A binder for this site has to reconcile two kinds of chemistry on a largely helical surface, where arginines and glutamates lie close to methionines and other nonpolar residues. Covering the nonpolar parts also takes water away from their charged neighbours, which then need new partners. The target is an HK97 gp10 family phage protein from Micrococcales, or possibly one domain of it, and the binder is a nanobody. All structures and binding outcomes here come from computed models, not from measurement.

Target sequence: MFDMSEVNELAQDLVKSEAKVRDEGKRIVKRGAMNVKRTARQMILASAGSRHPKWYPSSIDFDLDDDGLVAEVGPRLGKKQAFLGKILEYGTATNPPHPHMNPAADEEEPRMQEAVANMVKRALS

Starting nanobody: QVQLVESGGGLVQAGGSLRLSCAASGSIFSEFIAGWYRQAPGKQRELVAAILPTGYSFYADSVKGRFTISRDNAKNTVYLQMNSLKPGDTAVYYCNLDKPGYDEDSTYWGQGTQVTVSS

Computed backbone of the complex, before any changes:
Amino acid sequence: MFDMSEVNELAQDLVKSEAKVRDEGKRIVKRGAMNVKRTARQMILASAGSRHPKWYPSSIDFDLDDDGLVAEVGPRLGKKQAFLGKILEYGTATNPPHPHMNPAADEEEPRMQEAVANMVKRALS
Amino acid sequence: QVQLVESGGGLVQAGGSLRLSCAASGSIFSEFIAGWYRQAPGKQRELVAAILPTGYSFYADSVKGRFTISRDNAKNTVYLQMNSLKPGDTAVYYCNLDKPGYDEDSTYWGQGTQVTVSS
Repeated sequence: MFDMSEVNELAQDLVKSEAKVRDEGKRIVKRGAMNVKRTARQMILASAGSRHPKWYPSSIDFDLDDDGLVAEVGPRLGKKQAFLGKILEYGTATNPPHPHMNPAADEEEPRMQEAVANMVKRALS
Repeated sequence: QVQLVESGGGLVQAGGSLRLSCAASGSIFSEFIAGWYRQAPGKQRELVAAILPTGYSFYADSVKGRFTISRDNAKNTVYLQMNSLKPGDTAVYYCNLDKPGYDEDSTYWGQGTQVTVSS
């Protein structure tokens, strides 16, 4: 699973302050996770080409914690070919890397930070 | 609204090259994932190449090493340089801008430009 801890931490702090802010924070976390999942799937489908593992892209999903304030995004254990995630991301001595999870997370981070900042602005007005 | 205008398509012999351009109207082009898709008659539209706001690009396996996507945010334009063209590349090519959002996604498509590769 790929790490979104900095954005998740800010969302947790805001949610503890108000119930309305908590609901907005959960929505932002879930939407960010969906965005990372979508981008990562798109990248690996394109990058791996005709030799890509047939079922691996559909193994990419997200899980929310009990409070809905922390998301983990990546290949879900138990899905077909999910175990290939690290091999595809980083490659091996004989296979080139196909980065998808790390670039997808890096791309989403500033968008999620902006969404959280906008939520804070709305809460303070 | 954002409007997309593709250009650069046409007829070319196998082994030749074309450069597609897609100019976007609007002030927030730099926030979009920009991409090229293609659709041959009777087939589903497929991703050819895309480039993230961060500059990270990715390609369909069938075009890797032959096609290069790039963007110029100052001109609100995304390009697809297509080299070593094959008859199997014949399709209508569509420009796409996609911005994942938190309230609502924004996605825009061009009208398409025909690329025909003769043998």

Residues are numbered sequentially along each chain, without an antibody numbering scheme. At the start, the binder's CDR3 lies against the target's R27 to R38 stretch and the helix bearing R111. CDR2 covers target M43, A46, P103 and E107, while framework residues reach target Q42 and A46 to S50. Every substitution is made in the binder.

## Y102L

The Y102L form of the binder is predicted to grip the target less tightly than the starting design. Y102, in CDR3, packs against target I28, R31, G32, E108, R111, M112 and A115, and hydrogen-bonds to E108 and, through the backbone, to R27. The mutant has no reliable pose, but leucine plausibly offers too little reach and no polar tip.

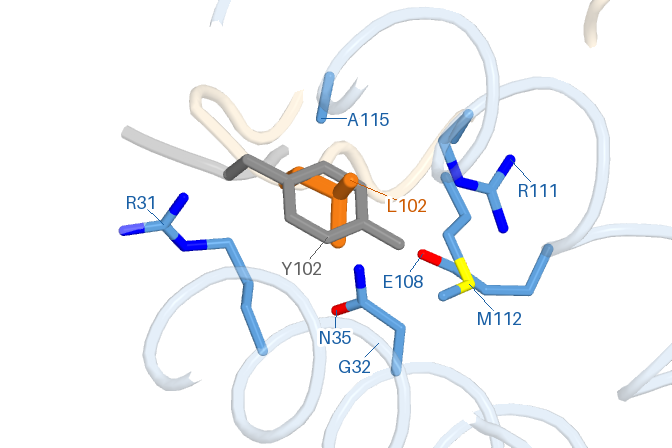
Y102L near target R31, E108 and M112, with the old side chain gray, the new one orange and target residues blue. Each close-up shows one of several predicted models, with close polar atoms joined by dashes; the text counts only contacts that most of the models share.

## Y102E

In the predictions, Y102E appears to compromise binding. The model cannot place this mutant with confidence. Glutamate gives up the ring and could bring a negative charge close to target E108.

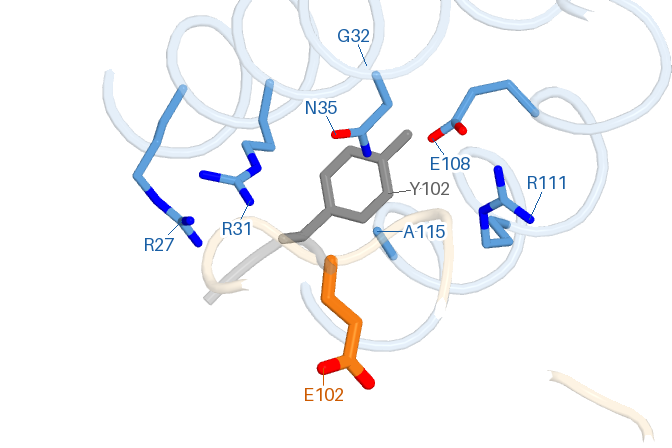
Y102E laid onto the earlier design's pose, with target R31, E108 and R111.

## F58Y

Once F58Y is made, the binder is expected to hold the target more tightly. F58, in CDR2, rests on target Q42, M43 and A46. Tyrosine preserves that packing and adds a hydrogen bond to Q42, so its hydroxyl seems to suit the polar edge of this patch. The substitution is carried forward.

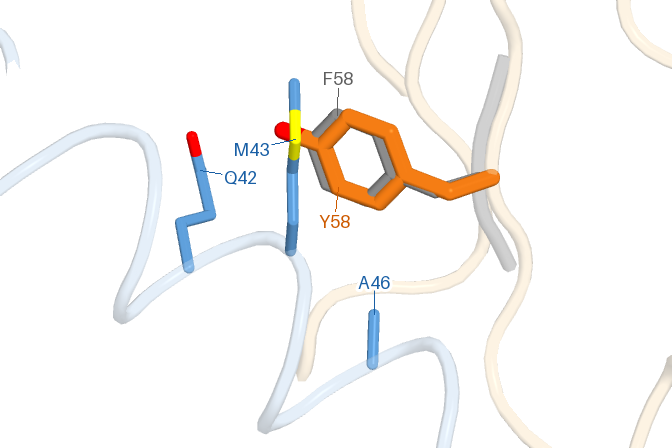
F58Y beside target Q42, M43 and A46.

## Y102W

Carrying Y102W, the binder is predicted to attach far less firmly than the best design so far. No dependable pose emerges. Aromatic character alone seems insufficient: the indole is bulkier than tyrosine and has no hydroxyl to offer target E108.

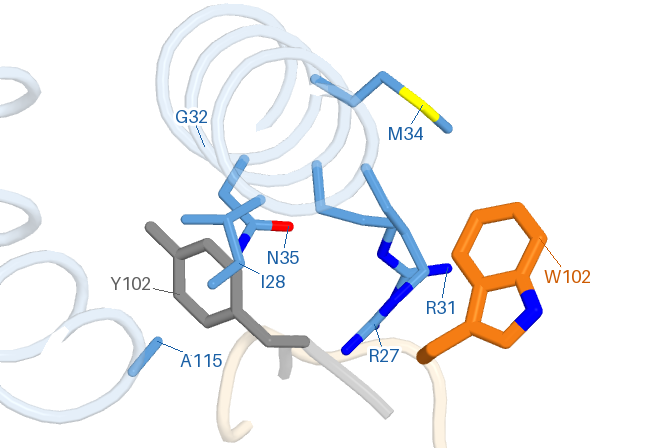
Y102W laid onto the earlier design's pose, with target I28, R31 and G32.

## D105E

With D105E introduced, predicted affinity falls. D105, in CDR3, forms salt bridges with target R31 and R38. Glutamate keeps the charge and adds a methylene, and because the mutant's pose is uncertain, the contacts do not explain the loss.

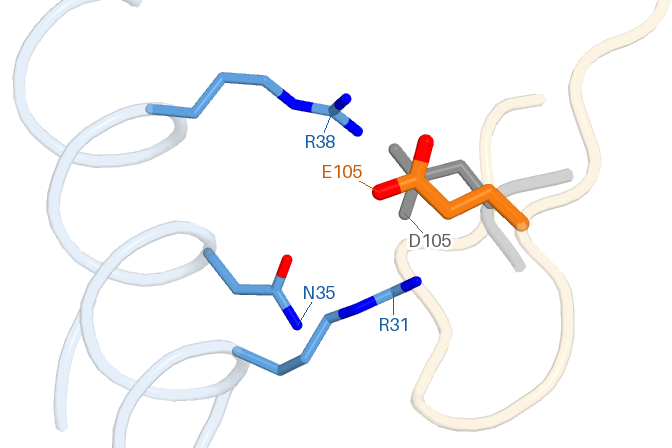
D105E with target R31, N35 and R38.

## L52R

The L52R form is modelled as gripping the target much more weakly. L52, in CDR2, packs against target M43 and E107. Although arginine might pair with E107, no convincing pose results. A long, charged side chain probably fits poorly where leucine covers the methionine.

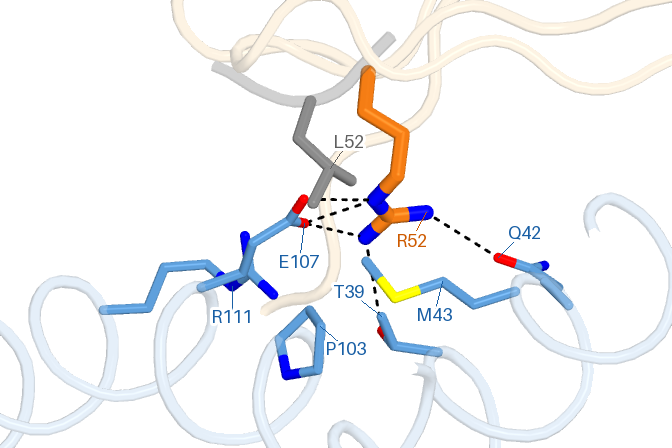
L52R among target M43, P103, E107 and R111.

## E31F

E31F appears to compromise predicted binding severely. The binder's E31, in CDR1, only grazes target R111, and the mutant cannot be placed reliably. Removing a negative charge near an arginine-rich surface may matter, but so faint a contact does not account for the size of the loss.

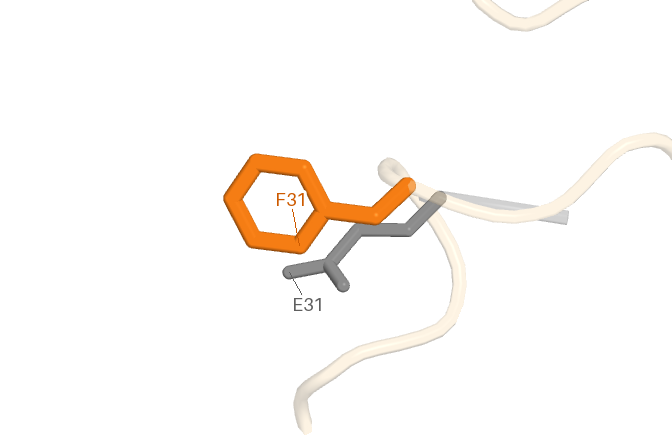
E31F, with no target residue close enough to be drawn.

## I33F

Once I33F is made, the binder is expected to hold on far more loosely than the best design so far. I33, also in CDR1, makes only marginal contact with target T39. The mutant's pose is unresolved, so it is only an inference that the ring crowds the interface or the neighbouring loops.

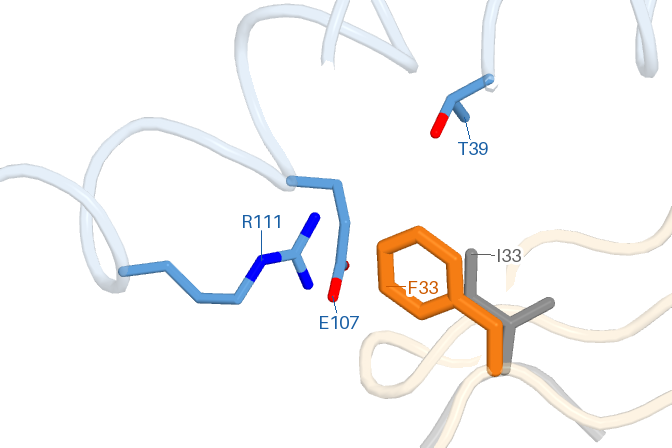
I33F laid onto the earlier design's pose, with target T39, E107 and R111.

## Y102E with Y58 present

Carrying Y102E, now alongside F58Y, the binder is predicted to attach far less firmly. Again there is no trustworthy pose. The added hydroxyl in CDR2 does not seem to make up for losing the CDR3 tyrosine.

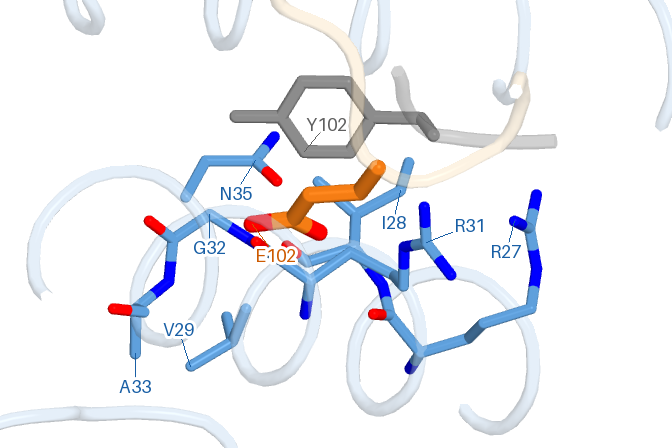
Y102E laid onto the earlier design's pose, with target R27, I28, R31 and G32.

## P53T

With P53T introduced, predicted affinity rises sharply. P53, in CDR2, simply packs against target E107. Threonine keeps that contact and hydrogen-bonds to E107 through both backbone and side chain. Proline has neither an amide hydrogen nor a hydroxyl, so the gain probably comes from giving the carboxylate donors.

Nearby, binder I33 now packs against target E107 and binder L52 against target P103, while binder Y56 loses its hydrogen bond to the backbone of target P99. P53T joins F58Y in the best design so far.

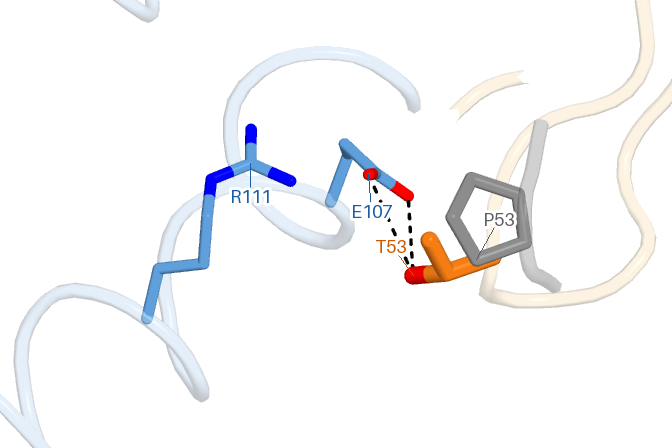
P53T beside target E107 and R111.

## Y59V

The Y59V form is predicted to grip the target about as tightly as the best design so far. At this CDR2 position, tyrosine and valine alike only brush target A46 and S47, suggesting that the ring contributes little. Binder L52 loses its packing on target M43 at no evident cost. The substitution is not retained.

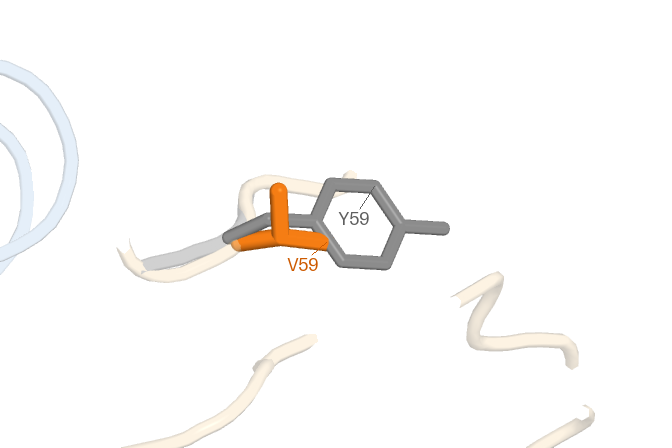
Y59V, with no target residue near enough to be drawn.

## S106E

In the predictions, S106E appears to be neutral. Neither serine nor glutamate at this CDR3 position makes a lasting contact with the target, so the added charge presumably finds no partner. Serine stays.

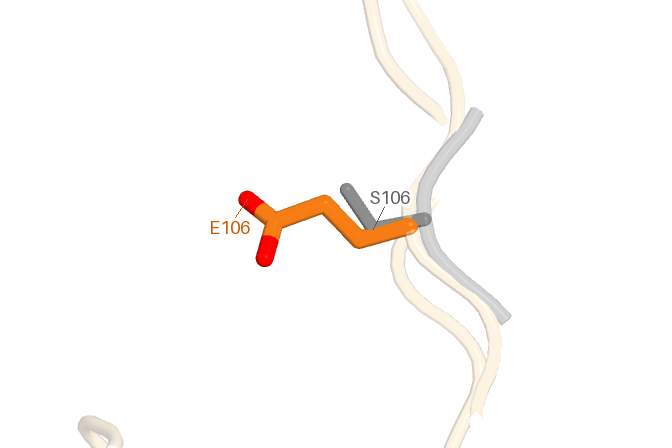
S106E, with no target residue within drawing range.

## Y102E with T53 and Y58 present

Once Y102E is made in this background, the binder is expected to grip more loosely than the best design so far. Here a pose is available, in which glutamate just skims target R31. The tyrosine's broad packing and its hydrogen bonds to target R27 and E108 are gone, and binder L52 slips off target M43. An unfavourable approach of binder E31 to target E114 also disappears, but apparently does not compensate.

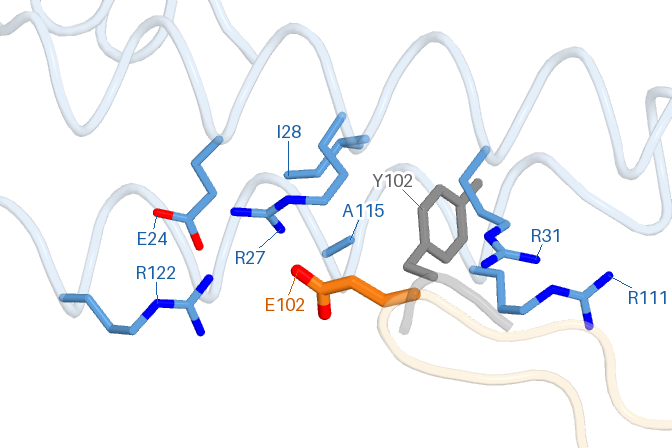
Y102E with target R27, I28, R31 and R111.

## P100K

Carrying P100K, the binder is predicted to attach more firmly. P100, in CDR3, packs against target N35, R38 and R111. Lysine still packs against N35 and R38, makes backbone hydrogen bonds with N35 and R111, and reaches target Q42 with a further hydrogen bond. Binder G101 loses a backbone bond to target N35, and binder E31 no longer lies near the like charge of target E114.

A freer backbone and a long side chain plausibly outweigh the cost of a positive charge among arginines. P100K is carried forward.

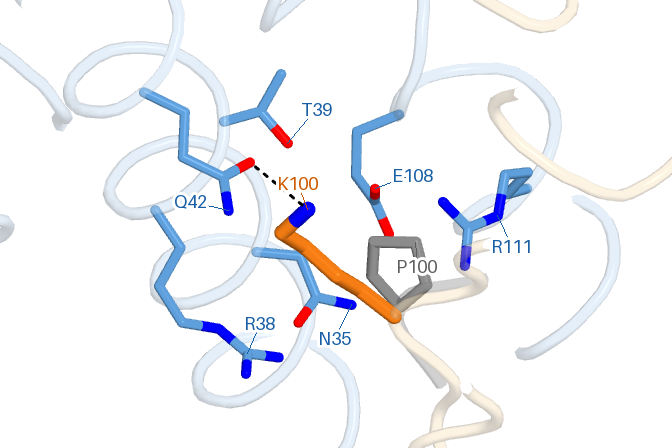
P100K with target N35, R38, Q42 and R111.

## D105E with T53, Y58 and K100 present

With D105E introduced here, predicted affinity holds about steady. Glutamate keeps the salt bridges to target R31 and R38. Target Q42 loses its hydrogen bond with binder K100, but gains one with binder Y37 and packing from binder Y58. The cost of the longer acid thus seems to depend on the background, and aspartate is kept.

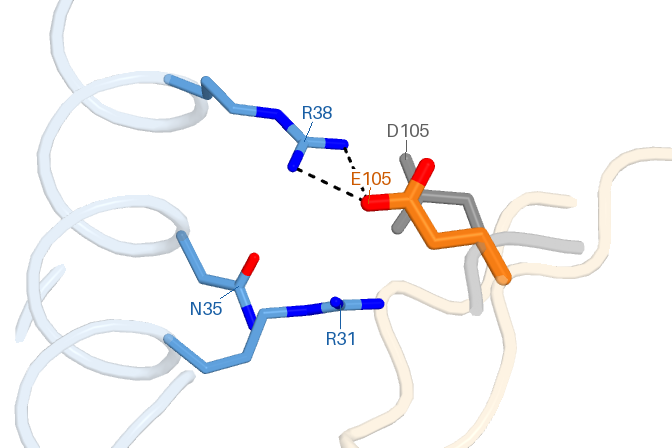
D105E alongside target R31, N35 and R38.

## Y102R

The Y102R form is predicted to grip the target far less tightly. Of the tyrosine's contacts, arginine retains only packing against target R31. The backbone bond from binder K100 to target N35 is lost, as is the salt bridge from binder D103 to target R27. Charge repulsion may contribute, but since glutamate, leucine and tryptophan also fare poorly, the likelier common cause is the loss of tyrosine's particular fit.

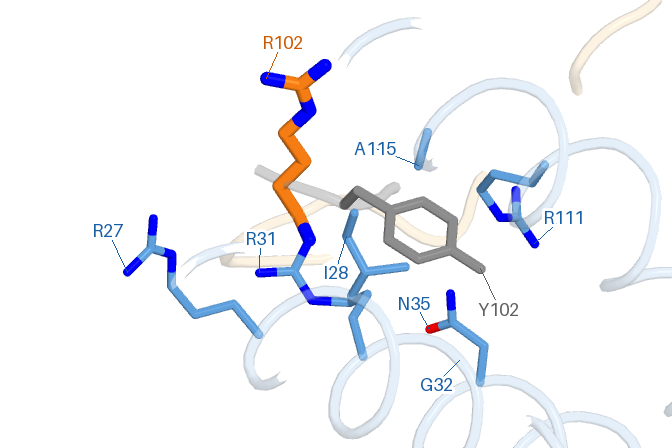
Y102R among target R27, R31 and R111.

## K100T

K100T appears to weaken predicted binding. Threonine hydrogen-bonds to target N35 and R111 and packs against R38, but lacks lysine's bond to Q42, its backbone bond to R111 and its packing on N35. Binder D105 also loses its salt bridge to target R38. Replacing proline therefore may not be the whole benefit at this position, and lysine's length probably matters too. K100 stays.

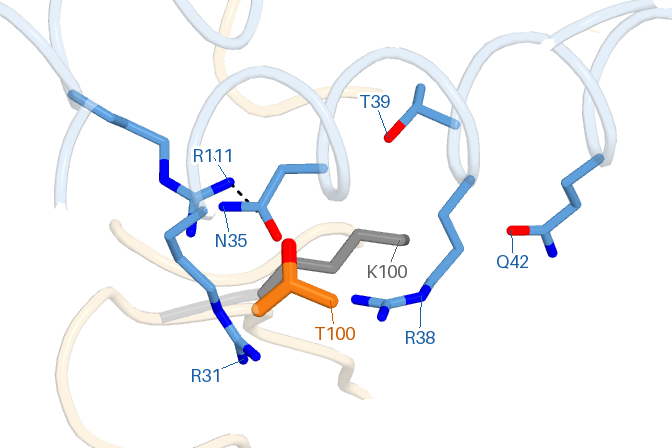
K100T with target N35, R38, Q42 and R111.

## The resulting design

The best design overall is P53T+F58Y+P100K. It is predicted to bind far better than the starting nanobody, with moderate confidence in the modelled interface.

Final sequence: QVQLVESGGGLVQAGGSLRLSCAASGSIFSEFIAGWYRQAPGKQRELVAAILTTGYSYYADSVKGRFTISRDNAKNTVYLQMNSLKPGDTAVYYCNLDKKGYDEDSTYWGQGTQVTVSS

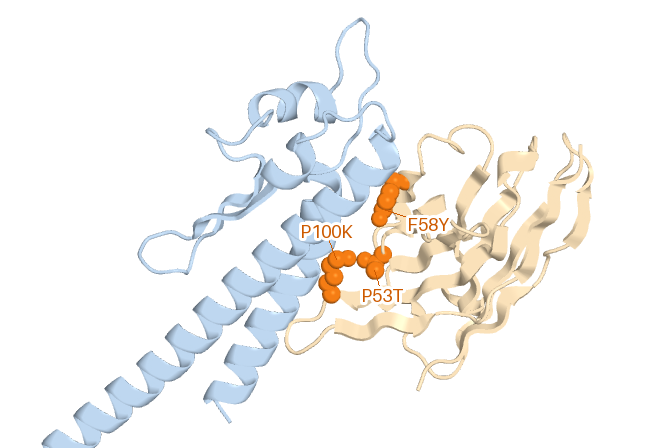
The whole final complex, with the target pale blue, the binder pale orange and the side chains changed by P53T+F58Y+P100K as orange spheres.

In CDR3, the predictions favour tyrosine at binder position 102, packed between the helices bearing target I28 and M112 and bonded to target E108. Around it they favour lysine at 100, running past target N35 and R38 towards Q42, and acids that pair with arginines: binder D103 with target R27, and binder D105 with target R31 and R38. Glutamate at 105 is at best equivalent.

In CDR2, they favour hydrogen-bond donors for target E107, supplied by binder T53 and the backbone of T54, and nonpolar cover for target M43, P103 and A46 from binder L52, Y56 and Y58. Tyrosine is preferred to phenylalanine at 58, although its hydrogen bond to target Q42 is absent from the final model. Framework D61 completes the interface at target A46 and R51.

The changes tried at binder positions 59 and 106 make little predicted difference. What the predictions disfavour is replacing Y102, putting arginine at 52, shortening K100 to threonine, and placing phenylalanine at CDR1 positions 31 or 33, however slight their original contacts look.